Mutating an antibody against a BON domain protein

The starting design is an antibody Fv set against a helix, a strand and the loop between them on a BON domain-containing protein from unclassified Elusimicrobiota.

Target sequence: MFKTRRILSALLLAGLALTAACTRNVQDEDLSDPAVKARIEAQLRGLPDLDMRYVSVDVNSGTATISGIVSTREQQRTIDRVARRTRGVEQVLNNLLIQE

Starting design: VH: QVQLVQSGAEVKKPGSSVKVSCKASGYTFSLFYLHWVRQAPGQGLEWIGYIFALNDMDEYNQNFKDKATITADESTNTAYMELSSLRSEDTAFYFCARQRRELDYWGQGTTVTVSS VL: DIQLTQSPSSLSASVGDRVTMSCKSSQSDSDDDNINSSFAWYQQKPGKAPKLLIYWASRLQSGVPSRFSGSGSGTDFTLTISSLQPEDIATYYCHQDDDESTFGGGTKLEIK

Predicted starting complex, target first:
Amino acid sequence: MFKTRRILSALLLAGLALTAACTRNVQDEDLSDPAVKARIEAQLRGLPDLDMRYVSVDVNSGTATISGIVSTREQQRTIDRVARRTRGVEQVLNNLLIQE
Amino acid sequence: QVQLVQSGAEVKKPGSSVKVSCKASGYTFSLFYLHWVRQAPGQGLEWIGYIFALNDMDEYNQNFKDKATITADESTNTAYMELSSLRSEDTAFYFCARQRRELDYWGQGTTVTVSS
Amino acid sequence: DIQLTQSPSSLSASVGDRVTMSCKSSQSDSDDDNINSSFAWYQQKPGKAPKLLIYWASRLQSGVPSRFSGSGSGTDFTLTISSLQPEDIATYYCHQDDDESTFGGGTKLEIK
């Protein structure tokens, strides 16, 4: 939980709002397979009209395998872009089939 | 050990088409995205599109949707890019590149010259 | 789509100098992690294909000399060469793939 009540020892009030987001992002992020998988899945749940019951995400050593069924080529591409842009993903294997 | 070898230089007339090849070796071709990038003389780099041979997924720069067609042949580990309705501004170096995280291996480039 | 603006367009420096060049994105995703995860620097020597130097904004590609480093986040990114060498004559391009893949216009580096 990154909104903890941890108290920063030194406060430079000018510009703190700009540095708060950067400070959160410069922490060592968890790049383990379960964490990367969870990141991908969280982003996919935000996509309109995607039924996650038919999409499976598996991550192994930075390789994300996306399997299942989608309705359109554009959904296939969008899921691919989401996975490729997720931090910790080195390669995407897109095994999505398009429902016809 | 990864290697991308492109076909040789082409000289074409306006209105014709050209097909450039990119033969891959040293990795499992169908499991990696292969991109095409162009560079006009004295200019910067411009992304054209990619092919993912495993499922024939492709995506194109909007400026190239009516210009370029990218295909792949898994039996020969070769990607192709066909440029149609060539114009003088299509004169450029054309590169293929493999993606792992980023474009980590590039072909040597193919010069396409369009002149009347 | 995201436009990348590099500055300066050309740069001249002496061997041994510390060199910096800038790349600015036209927009930042509301989550800075996305563009940082797709942000890279490439080196292109005359007559050659580009070569990947930096990926994920700050990670050094295998085989690239440690004098190269990348930094930045959000919309402002910097490539630094800590001590310029003669073989560093090249044009440097920034790149992102957070939205449709785009390259910056390049910074041409020459040695005095």

Numbering runs sequentially along each chain. Antibody residues are labelled heavy or light, and unlabelled residues belong to the target. Structures and binding changes all come from a computer model's assessment of predicted interfaces, not from measurement.

Heavy CDR-H1 and CDR-H2 lie along the strand at Q91 to N94 and reach the helix at D80. Heavy D58 and E59 and light D97 and D98 pair with the helix's arginines, while heavy R100 and R101 pair with E90 in the loop. Each variant is compared with the parent sequence, the best design up to that point.

What does S to A at light position 37 do, where serine rests against R87? It is predicted to be neutral. Alanine keeps that contact and also meets R85, so the hydroxyl seems dispensable. The parent sequence stays.

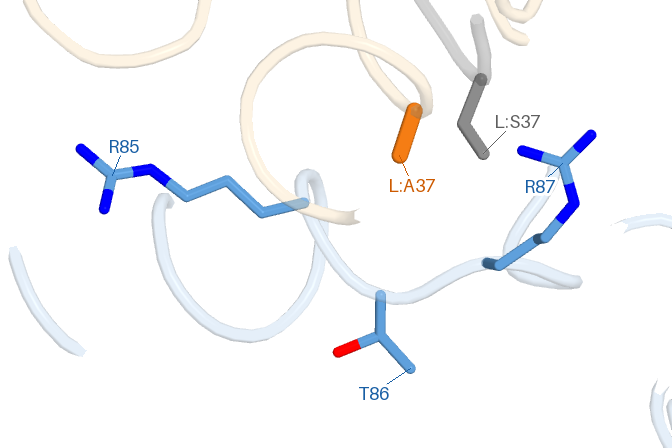
Light S to A at position 37 near R85 and R87, with the old side chain gray, the new one orange and target residues blue. The close-ups each come from a single predicted structure, whose polar contacts are dashed; the text counts only contacts that most of the models share.

How about M to F at heavy position 57 with N to D at light position 34? The methionine lies against Q76, R77, D80 and N94, while the asparagine grazes Q43 and R85. The pair ranks lower and is dropped. The model cannot place this variant reliably, so its contacts are unknown. A rigid ring may fit poorly where methionine bends, but neither mutation can be singled out.

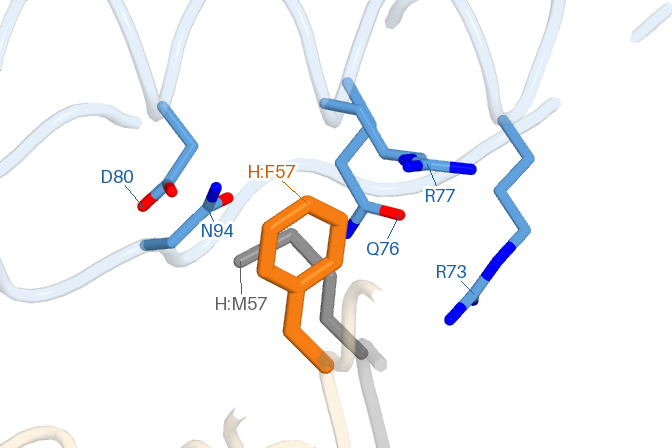
Heavy M to F at position 57 near Q76, R77, D80 and N94.

What comes of F to Y at heavy position 52, whose ring sits on L93 and N94? The modelled interface improves, and this variant becomes the parent sequence. Tyrosine stays against N94 and hydrogen-bonds to the backbone of V92 and N94, probably because its hydroxyl satisfies exposed groups along the strand. Nearby, heavy N55 gains a hydrogen bond with R73 and heavy M57 leaves N94.

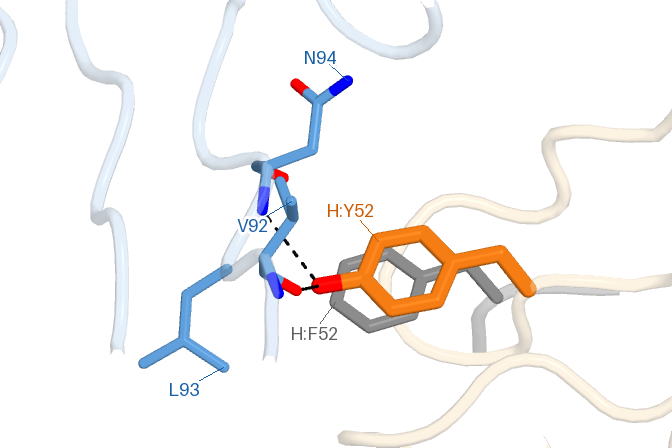
Heavy F to Y at position 52 beside V92, L93 and N94.

And Y to R at heavy position 33, where tyrosine hydrogen-bonds to D80 and leans on both D80 and R84? This is expected to help greatly and is carried forward. Arginine forms a salt bridge with D80 and a hydrogen bond to the V92 backbone, still lying against R84. Engaging both helix and strand apparently outweighs the repulsion from R84's positive charge.

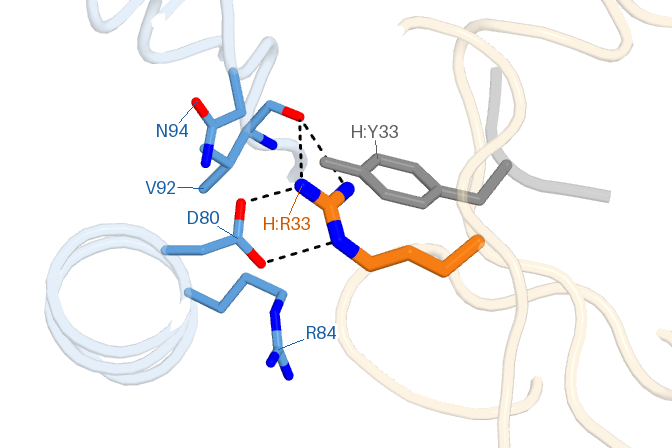
Heavy Y to R at position 33 among D80, R84 and V92.

Does N to Y at light position 34 matter, given that this asparagine now has no lasting contact? The variant ranks about level and is not kept. The pose shifts, with tyrosine meeting R39 and Q43 and making a backbone hydrogen bond with R87. Light D97 and D99 engage R81, but light S37 and W56 lose hydrogen bonds to R85 and R87. Gains and losses may cancel.

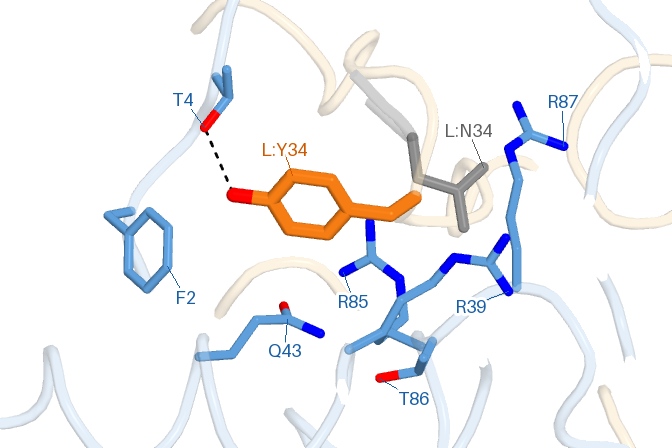
Light N to Y at position 34 near R39, Q43 and R87.

What about Y to D at heavy position 50, where tyrosine only brushes D80 and R84? The modelled interface deteriorates sharply, so tyrosine stays. Aspartate makes no stable contact, heavy R33 loses its bond to V92, and heavy E59 no longer rests on R77. The ring may be holding neighbouring side chains in place.

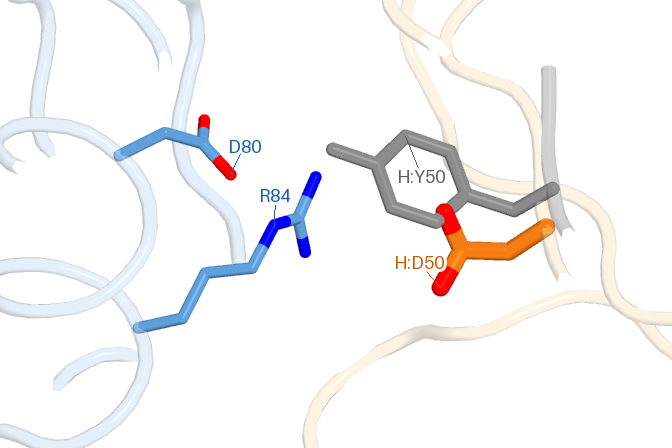
Heavy Y to D at position 50 near D80 and R84.

How does D to N fare at light position 31, which has no consistent partner on the target? The prediction is neutral, and the parent sequence stands. Asparagine finds no partner either, suggesting that this charge contributes little.

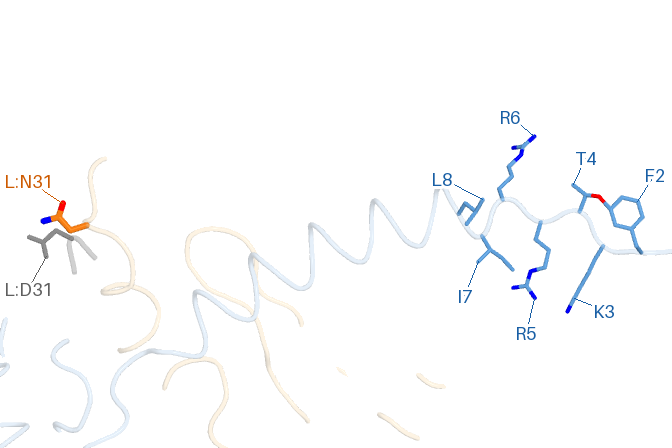
Light D to N at position 31 with target residues F2 to L8.

What follows from S to R at light position 28 plus D to M at light position 33, both without regular target contact? The ranking hardly moves, and neither is retained. The new side chains also stay free of the target, which probably explains why the added net positive charge is tolerated.

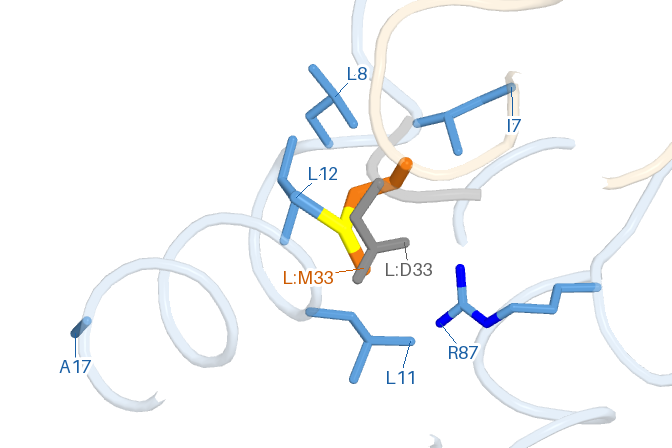
Light D to M at position 33 with I7, L8, L11 and R87.

Suppose D to Y at heavy position 56 accompanies S to P at light position 28? The aspartate skims R73, and the serine has no firm contact. Together they are predicted to be neutral and are left behind. Tyrosine likewise skims R73, and proline remains unengaged. Light W56 loses its hydrogen bond with R87 while light R59 moves away from that like charge, possibly an even trade.

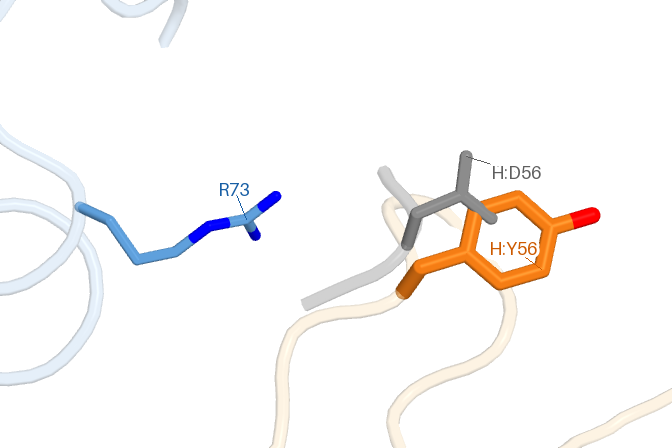
Heavy D to Y at position 56 near R73.

What if the unengaged asparagine in CDR-L1 shrinks, with N to S at light position 34? The modelled interface is essentially unchanged, so the parent sequence remains. Serine makes no lasting contact, and the bond between light W56 and R87 disappears at little apparent cost.

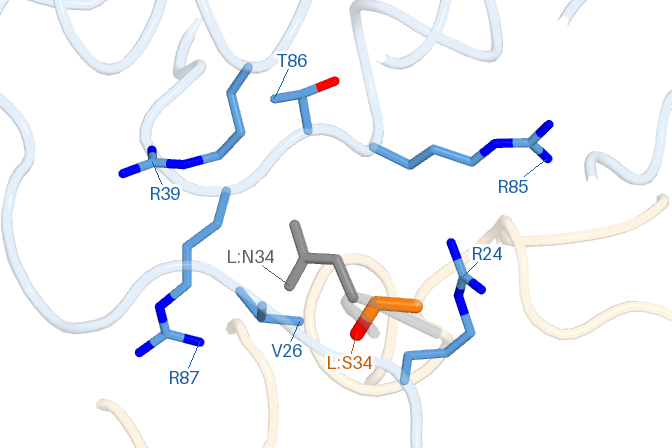
Light N to S at position 34 near R39, R85 and R87.

How does M to I play out at heavy position 57, where methionine lies across Q76, R77 and D80? It is expected to hurt badly and is discarded. Isoleucine keeps R77 and D80 but misses Q76. Heavy Y50, Y52 and N55 gain contacts, yet others go, including the salt bridge from light D98 to R85. As with phenylalanine, a stiffer side chain may be unable to follow the helix surface as methionine does.

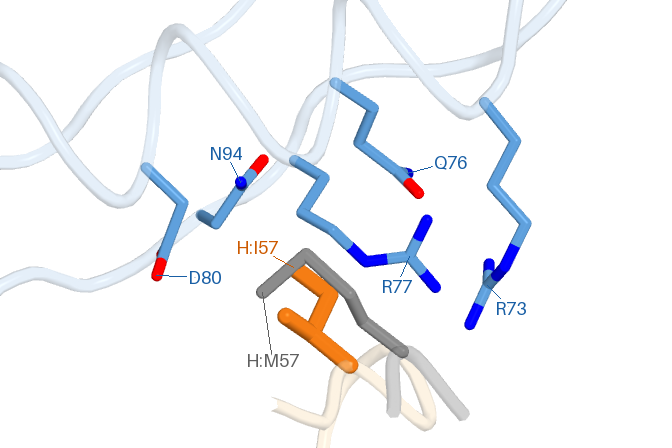
Heavy M to I at position 57 against Q76, R77 and D80.

What is the effect of S to Y at light position 30, another residue without a settled contact? It ranks much the same and is not adopted. Tyrosine stays clear of the target, probably too distant to matter. Light N34 gains a hydrogen bond to Q43, while light W56 loses its bond to R87.

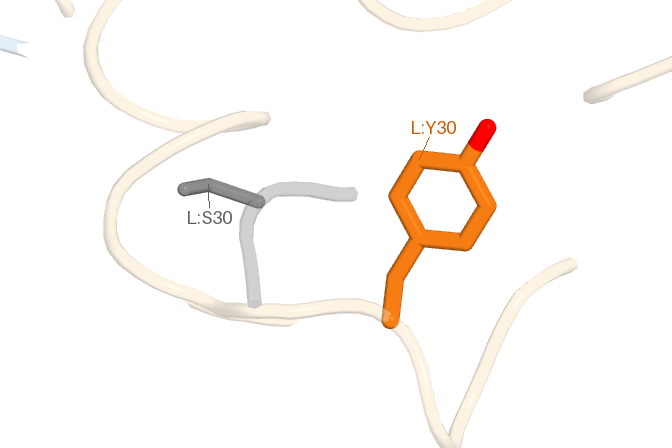
Light S to Y at position 30, with the old binder laid onto the new pose and no target residue close enough to draw.

What happens with D to E at light position 32 and D to Y at light position 98? D32 has no regular contact, whereas light D98 holds R85 by a salt bridge and a backbone hydrogen bond. The pair is predicted to be beneficial and becomes the parent sequence. Light E32 remains unengaged. Light Y98 keeps the backbone bond and lies against R85 in place of the salt bridge. Light D97 and D99 gain bonds to R81, while light W56 loses its bond to R87 and light R59 moves away from it. Aromatic rings pair well with arginine, making tyrosine the likelier cause, though neither mutation is tested alone.

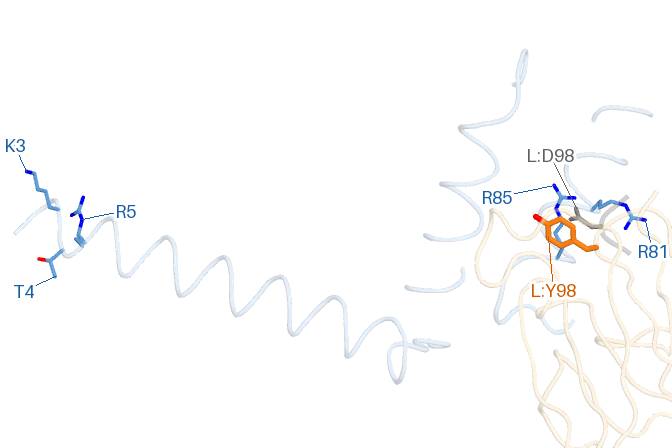
Light D to Y at position 98 near R81 and R85.

How about Y to N at heavy position 50 with W to F at light position 56? The tyrosine lightly contacts D80 and R84, and the tryptophan covers G88 and E90. This variant ranks far lower and is set aside. Asparagine has no stable contact, phenylalanine merely grazes V89, and heavy E59 again slips off R77. The resemblance to the aspartate variant suggests that losing the tyrosine ring matters, but the smaller light-chain ring may contribute too.

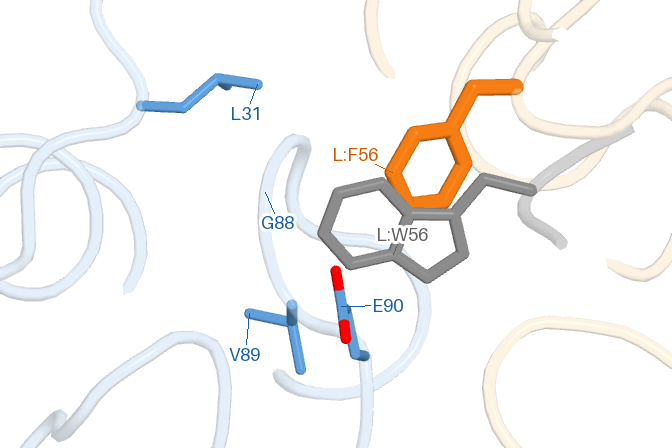
Light W to F at position 56 near G88, V89 and E90.

And E to V at light position 100, where glutamate just reaches R81? The predicted effect is neutral, leaving the parent sequence in place. Valine touches R81 just as faintly, so the charge seems to add little.

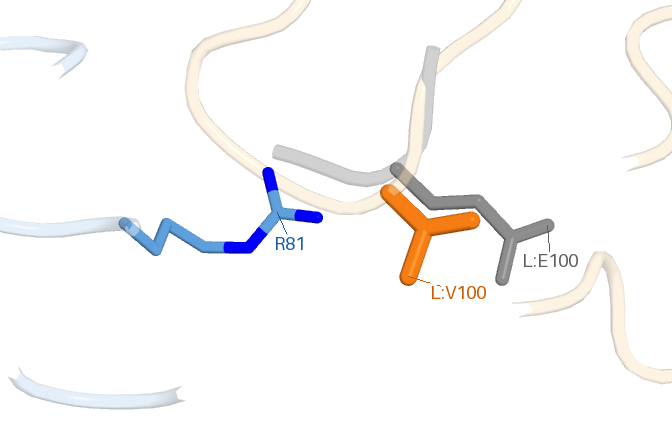
Light E to V at position 100 near R81.

The best design carries heavy R33 and Y52 with light E32 and Y98. It ranks far above the start, and its interface is predicted with confidence.

Final design: VH: QVQLVQSGAEVKKPGSSVKVSCKASGYTFSLFRLHWVRQAPGQGLEWIGYIYALNDMDEYNQNFKDKATITADESTNTAYMELSSLRSEDTAFYFCARQRRELDYWGQGTTVTVSS VL: DIQLTQSPSSLSASVGDRVTMSCKSSQSDSDEDNINSSFAWYQQKPGKAPKLLIYWASRLQSGVPSRFSGSGSGTDFTLTISSLQPEDIATYYCHQDYDESTFGGGTKLEIK

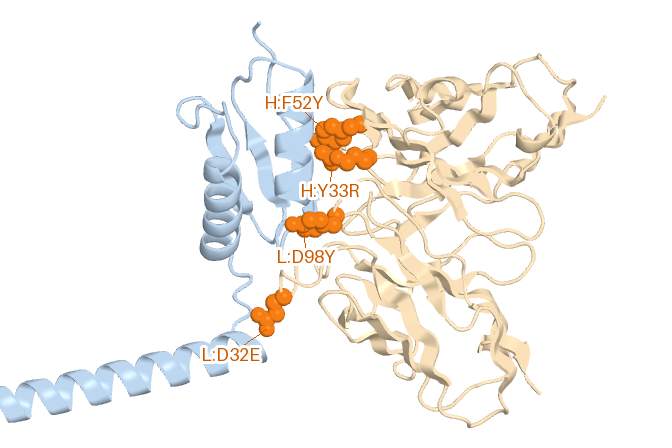
The whole final complex, with the target pale blue, the binder pale orange and side chains that differ from the start as orange spheres.

What does this target want from a binder? The predictions favor arginine at heavy 33 to link D80 with the strand, tyrosine at heavy 52 to bond with the strand's backbone, flexible methionine at heavy 57 along the helix, and tyrosine at heavy 50, apparently as support. Tyrosine at light 98 against R85 is favored as part of a pair of mutations.

Charge pairing persists around this core, though it is not tested by mutation: acidic heavy 58, heavy 59 and light 97 meet R77, R81 and R84, and arginines at heavy 100 and 101 meet E90. The predictions argue against small polar residues at heavy 50 and isoleucine at heavy 57 and, less clearly, against phenylalanine at heavy 57 or light 56. Mutating peripheral CDR-L1 positions is generally expected to gain little.